# Side-chain replacements in a nanobody designed against a bacterial YCII-related domain-containing protein

Target, a bacterial YCII-related domain-containing protein: MYVAVLYETVEDFLQRRAPLRAEHLALVEQWHQEGRLVWAGAFEPADGALLIFRVNAVSEVEDFIRNDPYVRHGLIPAYRVRKWNVVVGGAEAGP

Starting nanobody, numbered sequentially along the chain: QVQLQESGGGLEQPGGSLRLSCATSGVSLEPPEVGWYRQAPGKQRELVATFHPGKKPDYADFVEGRFTISRDNAKNTVYLQMNGLRPEDTAVYYCHAAQLDEETGLMRFYWGQGTQVTVSS

Backbone model:
Amino acid sequence: MYVAVLYETVEDFLQRRAPLRAEHLALVEQWHQEGRLVWAGAFEPADGALLIFRVNAVSEVEDFIRNDPYVRHGLIPAYRVRKWNVVVGGAEAGP
Amino acid sequence: QVQLQESGGGLEQPGGSLRLSCATSGVSLEPPEVGWYRQAPGKQRELVATFHPGKKPDYADFVEGRFTISRDNAKNTVYLQMNGLRPEDTAVYYCHAAQLDEETGLMRFYWGQGTQVTVSS
């Protein structure tokens, strides 16, 4: 199943994330290599981010969020988790 | 209306103990997350200890077994027992909670005003 996560980020996010970025990207890359994270990126402007997961359960996404250095250091004041029915694009949407 | 009120901070000697309390209101009985963060001068806020439903408490590595999180649901209070205090534990300690905001559908993190813990060298 596909799951969308929308982070809200703190006002000084780009500055505050700098020392945490290597650890965050290591987690993102691990999940991407395992086929569980499809896309991840901050918006422009960086007042939020979108992460697209391909997982077997929503609880896997909550495990990612709980272990994210950005969350653990208080850079993400709020987030939303939504199941996402892909109609066009994505491996599960095709043929 | 989530409200978090910390107490129990103060000045202590190395090796000493403090017990922090957080009175909670407007927080569900089993919130997705509740616990303690800290922020030292010139550093970023960092997790100390948190509860999650159905899971063991999560502790930061620097705790090294010295702190214990607990709660009393009848009193709507979360505690942090801090033992073996060190000068590097000097920080403002914040109670925090995660709560689903039903109006927006967002999971929001809430913070108290903080309580100062100072460990003399």
């Amino acid at each position: 199943m596909y799951v969308a996560v929308l982070y809200e980020t703190v006002e000084d996010f780009l500055q505050r994330r700098a020392p945490l970025r290597a650890e965050h990207l290591a987690l993102v890359e691990q999940w991407h290599q395992e086929g569980r994270l499809v896309w991840a990126g901050a918006f422009e402007p960086a007042d939020g981010a979108l992460l697209i997961f391909r997982v077997n359960a929503v609880s896997e996404v909550e495990d990612f969020i709980r272990n994210d250095p950005y969350v653990r250091h208080g850079l993400i004041p709020a987030y939303r988790v939504r199941k996402w029915n892909v109609v066009v694009g994505g491996a599960e949407a095709g043929p | 209306q989530v409200q978090l009120q910390e107490s129990g901070g103060g000045l202590e000697q190395p090796g000493g103990s403090l017990r922090l309390s957080c009175a909670t209101s407007g927080v569900s009985l089993e919130p997705p997350e509740v616990g303690w963060y800290r922020q030292a001068p010139g550093k970023q806020r960092e997790l100390v200890a948190t509860f999650h439903p159905g899971k063991k408490p999560d502790y930061a590595d620097f705790v090294e077994g010295r702190f214990t999180i607990s709660r009393d649901n009848a009193k709507n209070t979360v505690y942090l027992q801090m033992n073996g205090l060190r000068p590097e534990d000097t920080a403002v300690y914040y109670c925090h909670a995660a709560q689903l905001d039903e109006e927006t559908g967002l999971m929001r993190f809430y913070w108290g005003q903080g309580t100062q813990v100072t460990v003399s060298s």

Every structure and binding outcome described here was predicted by computation, with nothing measured experimentally.

## CDR3 and the target strands

The first mutant combined L106N and F109I in CDR3, and its computed binding went down relative to the starting design, which remained the template. Leu106 had rested against target Arg80, whereas asparagine hydrogen-bonded to target Glu8. Ile109 kept the backbone hydrogen bond and packing with target Pro77 but lost the contacts Phe109 had made with target Val71 and Tyr79. Reduced nonpolar contact was a plausible cause, although the two replacements could not be separated.

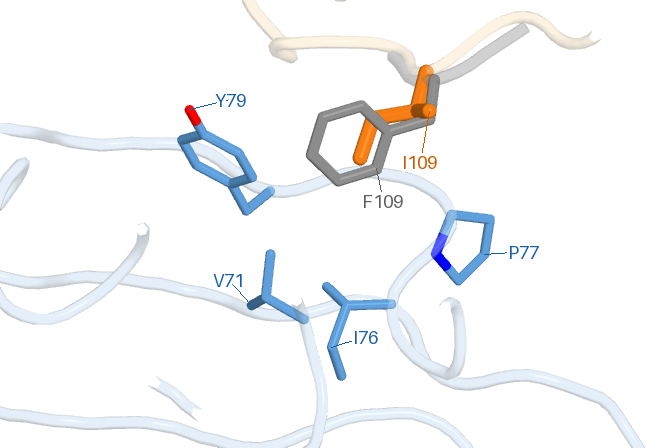
F109I beside target Val71, Ile76, Pro77 and Tyr79, with the old side chain in gray, the new one in orange and target residues in blue. Dashes in these pictures mark polar contacts in a single prediction; the description keeps to bonds found in a majority of the models.

With M107H, computed binding went up. Like methionine, histidine lay against target Tyr79 and paired with it backbone to backbone, but it added a further hydrogen bond to that residue. Nanobody Arg108 also came into contact with target Ala78. A flat, polar ring may have suited the tyrosine better than a flexible thioether did. This mutant became the template.

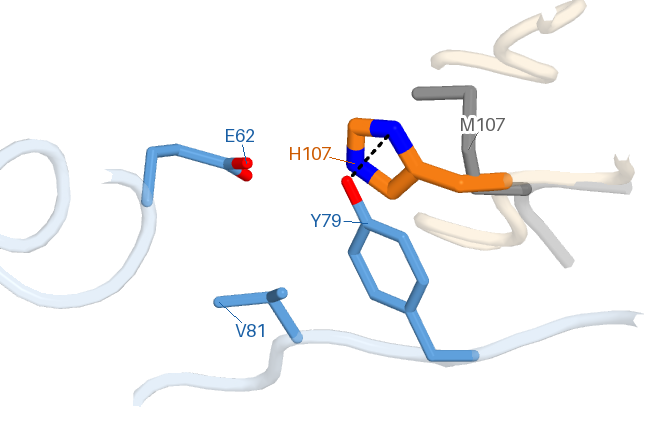
M107H with target Glu62, Tyr79 and Val81.

L106S left computed binding essentially unchanged and was not retained. In the template, Leu106 touched target Ala78 and Arg80, while serine reached only Arg80. A large hydrophobic side chain therefore seemed dispensable here.

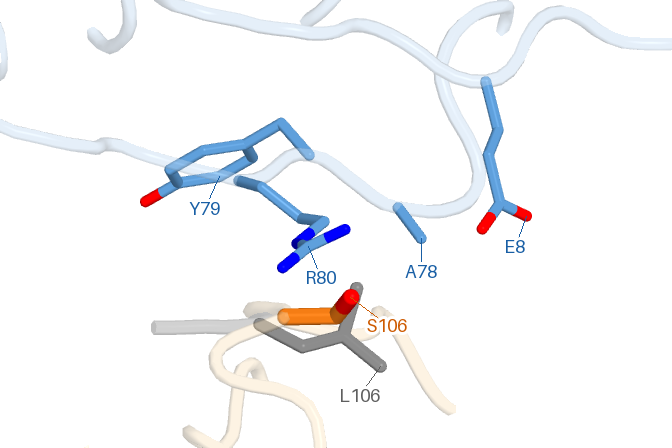
L106S with target Glu8, Ala78, Tyr79 and Arg80.

## CDR2 and target Arg72

Computed binding stayed about level with Y59V, so the template kept its tyrosine. Tyr59, in CDR2, had only grazed target Arg72, and valine made no persistent contact with the target, so there was apparently little to lose.

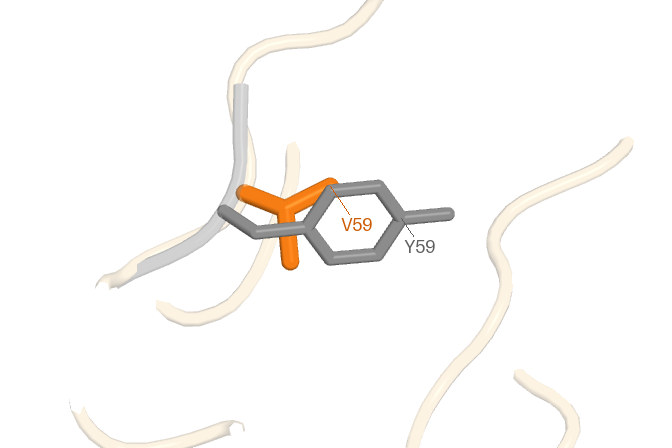
Y59V, with no target residue near enough to be drawn.

Pairing D58I with L106R sent computed binding sharply down, and neither was kept. Isoleucine could not maintain the salt bridge from Asp58 to target Arg72. Arg106 preserved leucine's packing and formed a salt bridge with target Glu8, but brought positive charge close to target Arg80. Elsewhere, nanobody His52 gained a hydrogen bond to target Arg66, while nanobody Lys55 and Arg108 lost their packing on Arg66 and Ala78, respectively. Both the broken salt bridge and the charge repulsion may have contributed.

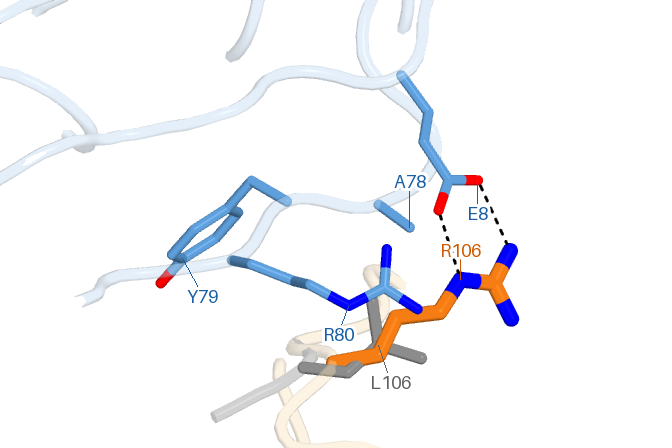
L106R with target Glu8, Ala78, Tyr79 and Arg80.

## CDR3 and CDR1

Computed binding rose with A98V, which was carried into the template. Ala98, in CDR3, had no stable target contact, and valine merely brushed target Tyr79. Nanobody Phe109 meanwhile stopped packing on Tyr79, and nanobody Lys55 lost its salt bridge to target Asp63. These contacts did not explain the gain, though a branched side chain might have helped brace the loop.

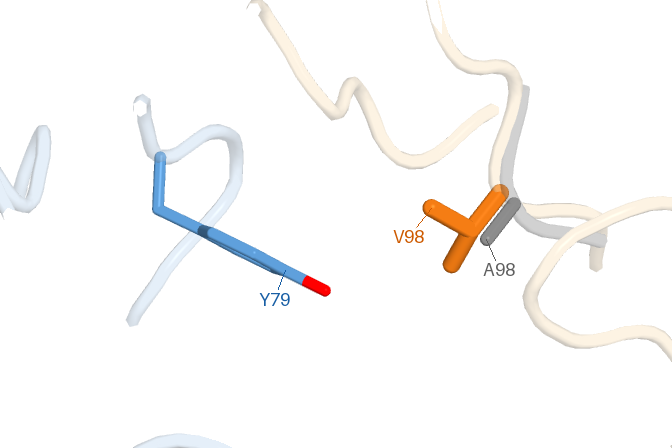
A98V with target Tyr79.

The mutant carrying G105N and R108F showed a large drop in computed binding and was set aside. Gly105 had formed a backbone hydrogen bond with target Val81, but asparagine only skimmed the target strand from Tyr79 to Arg82. Phe108 still touched target Ala78 but lacked the salt bridge that Arg108 had made with target Glu8 in this template. Nanobody Phe109 regained contact with Tyr79. The lost charge pair was a possible cause, but was not tested separately.

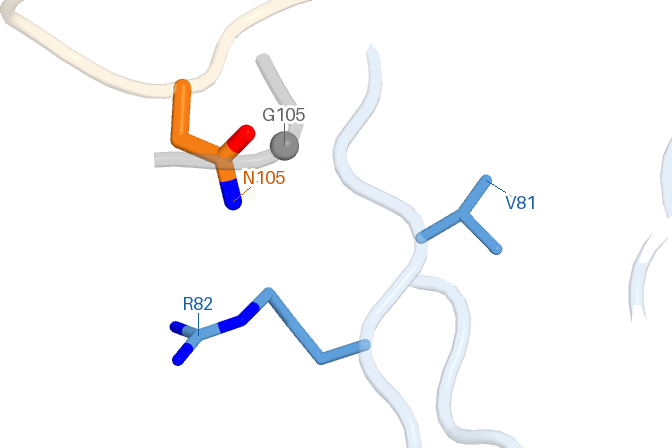
G105N with target Val81 and Arg82.

P32T and G105Y together raised computed binding, and both entered the template. Position 32, in CDR1, had no lasting target contact as either proline or threonine. Tyr105 gave up glycine's backbone bond to target Val81 and lay against target Arg82, while nanobody Leu106 picked up contact with target Ala78. Aromatic rings often pack well on arginine, which offered one explanation, but an indirect effect of Thr32 could not be excluded.

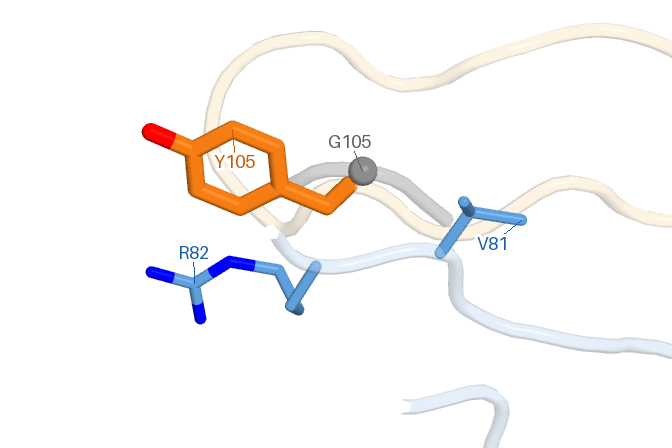
G105Y with target Val81 and Arg82.

## Loop contacts and the framework

Computed binding went down steeply with F109L, and the template was unchanged. Leucine kept the backbone bond and packing with target Pro77, but touched target Ala78 and Tyr79 in place of Val71. The nanobody framework also shifted: Tyr37 lost its hydrogen bond to the backbone of target Val71, and Gln44 lost its hydrogen bonds to target Arg16. Gln44 instead bonded to target Glu23 and, along with nanobody Arg45, leaned on target His73. The phenyl ring thus appeared to help set the position of the whole nanobody.

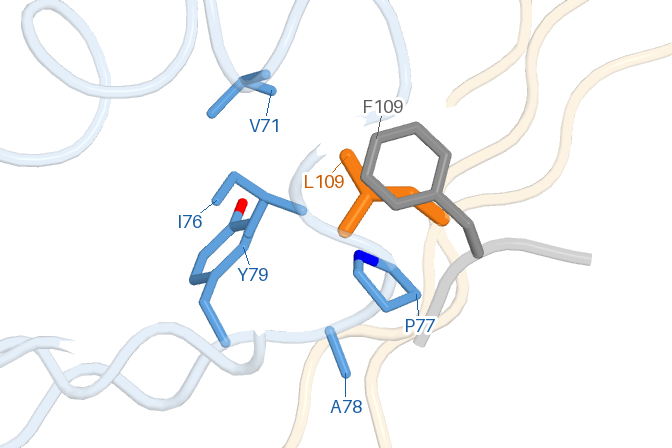
F109L with target Val71, Ile76, Pro77, Ala78 and Tyr79.

D58S lowered computed binding and was not adopted. The salt bridge from Asp58 to target Arg72 disappeared, and the short, neutral serine made no regular contact in its place. This single replacement suggested that the negative charge was useful, and that its removal had accounted for part of the decline in the D58I mutant.

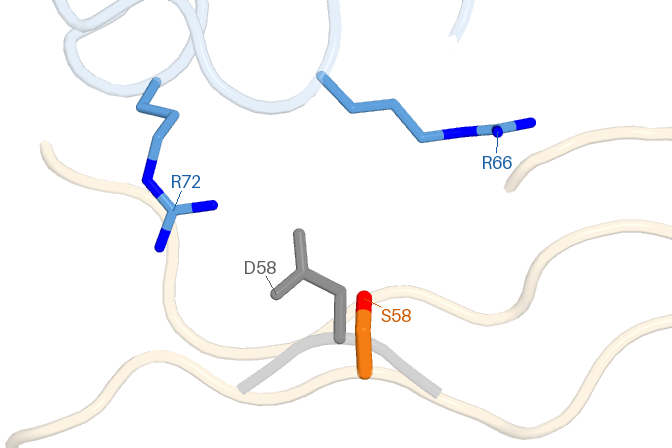
D58S with target Arg66 and Arg72.

A large fall in computed binding followed Y105Q with H107A, so both were discarded. Gln105 still lay on target Arg82, and Ala107 retained the backbone bond and some packing with target Tyr79. However, the framework hydrogen bonds to target Val71 and Arg16 were again lost. Nanobody Gln44 moved to target Leu20 and Glu23, and nanobody Glu33 formed a salt bridge with target Arg66. Removing both rings may have left CDR3 with too little surface to hold the original orientation.

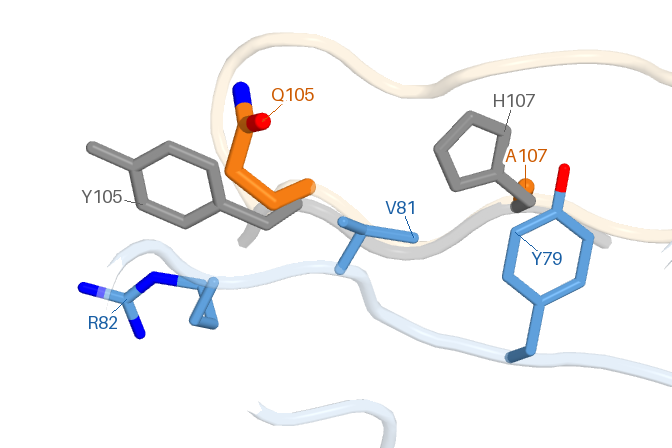
H107A and Y105Q with target Tyr79, Val81 and Arg82.

For D58Y with Y105K, computed binding was far below that of the template, which stayed in place. Tyr58 found no steady partner, forfeiting the salt bridge to target Arg72. Lys105 packed on target Arg82 as tyrosine had, although a positive side chain would be expected to suit that neighbor less well. The framework exchanged its bonds to target Val71 and Arg16 for contacts with Glu23 and His73. The share due to each replacement was unresolved.

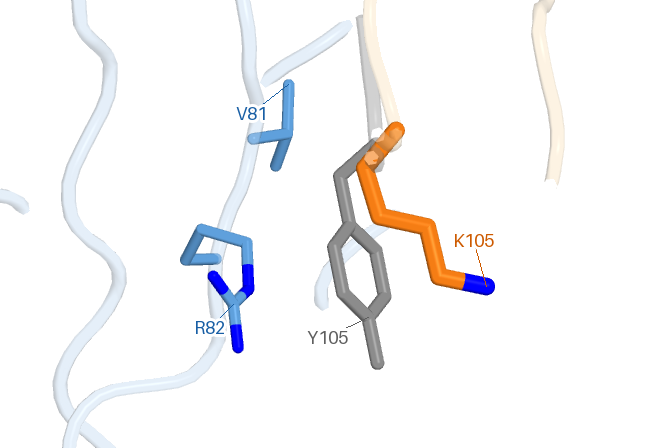
Y105K with target Val81 and Arg82.

## CDR3 along target Pro77 to Arg82

F109N brought computed binding down markedly and was not taken forward. Asparagine maintained the contacts with target Pro77 and added a hydrogen bond to the backbone of target Ile76, but did not reach Val71. The framework bonds to target Val71 and Arg16 broke, while nanobody Gln44 turned toward Glu23 and His73, and nanobody Glu33 paired with Arg66. A new polar bond was apparently a poor substitute for the ring's hydrophobic packing.

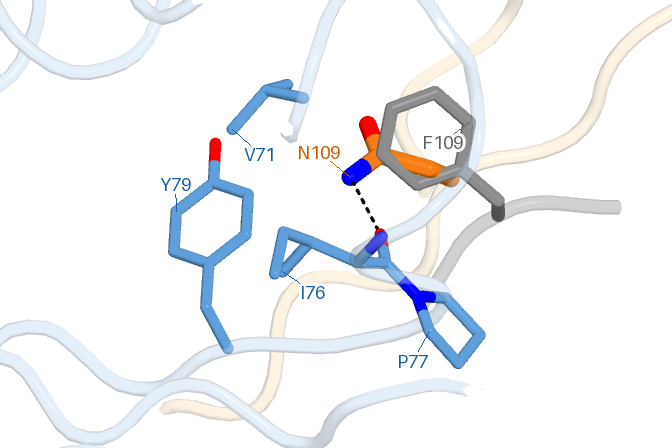
F109N with target Val71, Ile76, Pro77 and Tyr79.

With F109A, computed binding also fell a long way, and the template retained phenylalanine. Alanine preserved the backbone bond to target Pro77 but packed on neither Pro77 nor Val71. The framework rearranged much as it had with leucine. Backbone pairing alone therefore seemed insufficient at this position.

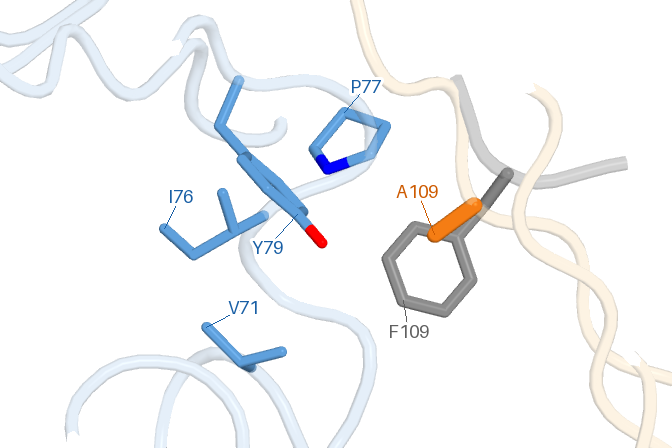
F109A with target Val71, Ile76, Pro77 and Tyr79.

The F109Y mutant had much lower computed binding and was dropped. Tyrosine kept the contact with target Val71 and the backbone bond to Pro77, but its ring packed on target Tyr79 instead of Pro77. The framework again lost its bonds to Val71 and Arg16, with nanobody Glu33, Gln44 and Arg45 engaging target Arg66, Glu23 and Arg72, respectively. The added hydroxyl may have been hard to accommodate. Of the side chains tried here, only phenylalanine packed on both Val71 and Pro77.

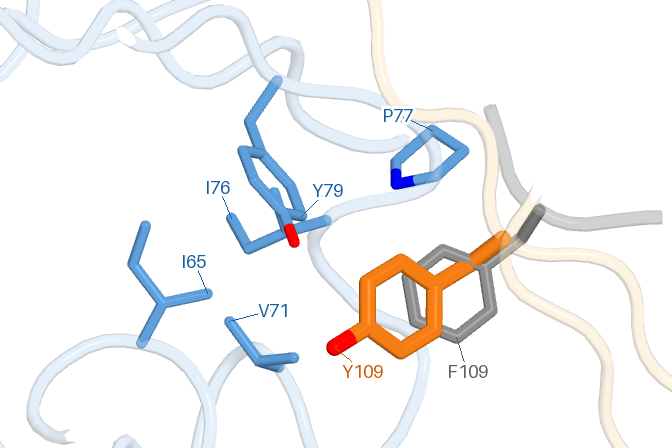
F109Y with target Ile65, Val71, Ile76, Pro77 and Tyr79.

On its own, L106N reduced computed binding, and leucine was kept. Asparagine touched target Arg80 but not Ala78, and lacked the hydrogen bond to target Glu8 seen in the first mutant. Serine had lost the same Ala78 contact without penalty on an earlier template, so the contacts did not account for the difference. Asparagine's shape or backbone preferences, or the changed neighboring residues, might have mattered.

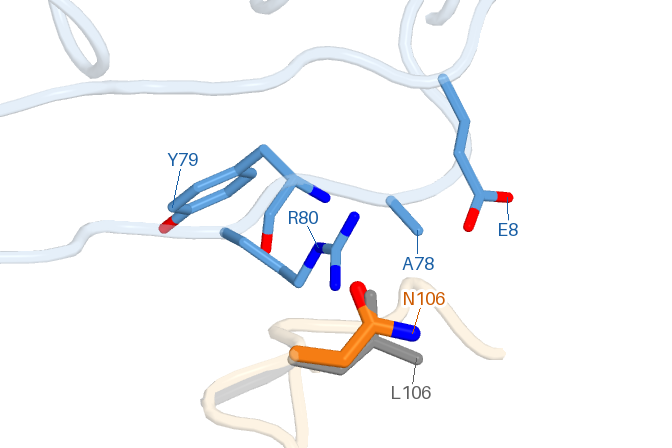
L106N with target Glu8, Ala78, Tyr79 and Arg80.

Computed binding went down substantially for Y105D with H107T, leaving the template as it was. Despite its complementary charge, Asp105 made no salt bridge with target Arg82; it lost tyrosine's packing there and only brushed target Tyr79 and Arg80. Thr107 kept histidine's backbone bond and contact with Tyr79. The framework bonds to target Val71 and Arg16 gave way, nanobody Gln44 settled against Glu23 and His73, and nanobody Glu33 paired with Arg66. Losing one or both rings probably destabilized the original arrangement.

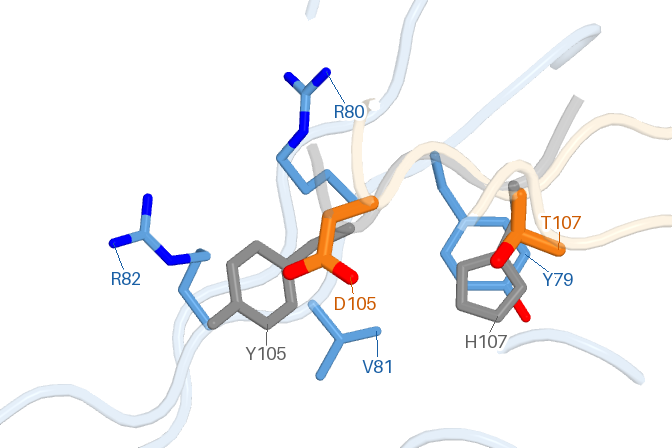
H107T and Y105D with target Tyr79, Arg80, Val81 and Arg82.

## The interface as a whole

The best design carried P32T, A98V, G105Y and M107H. Its computed binding was far above that of the starting nanobody, and its interface was predicted with confidence.

Final nanobody sequence: QVQLQESGGGLEQPGGSLRLSCATSGVSLEPTEVGWYRQAPGKQRELVATFHPGKKPDYADFVEGRFTISRDNAKNTVYLQMNGLRPEDTAVYYCHAVQLDEETYLHRFYWGQGTQVTVSS

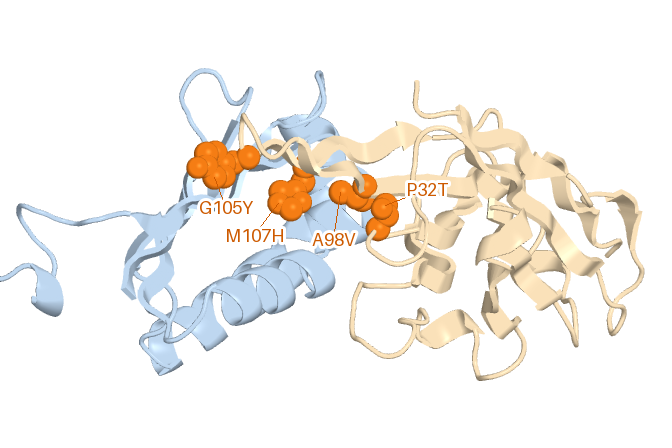
The final complex, with the target in pale blue, the nanobody in pale orange and side chains that differ from the start as orange spheres.

The predictions favored a CDR3 that ran along target Pro77 to Arg82, held by backbone hydrogen bonds from nanobody residues 104, 107 and 109 and by well-fitting side chains. The clearest preference was for phenylalanine at 109, spanning target Val71 and Pro77. Histidine was preferred to methionine at 107, against target Tyr79, although its extra hydrogen bond did not persist in the final model. Valine was preferred to alanine at 98. Tyrosine at 105, against target Arg82, was supported only in combination with other replacements, as was Thr32.

Among charged residues, the models favored nanobody Asp58 opposite target Arg72 and, less certainly, Arg108 opposite target Glu8. In CDR2, His52 and Lys55 also rested on target Arg66, and Lys55 again paired with Asp63. The framework completed the site, with Tyr37 and Leu47 at target Val71 and Arg72, and Gln44 at target Arg16. Position 59 tolerated valine, and position 106 tolerated serine but not asparagine.

The predictions argued against replacing Phe109, even with tyrosine, against removing the charge at 58, and against stripping the rings from 105 and 107 together. New hydrogen bonds or salt bridges did not make up for such losses, and computed binding was much lower whenever the framework let go of its hydrogen bonds to both target Val71 and Arg16.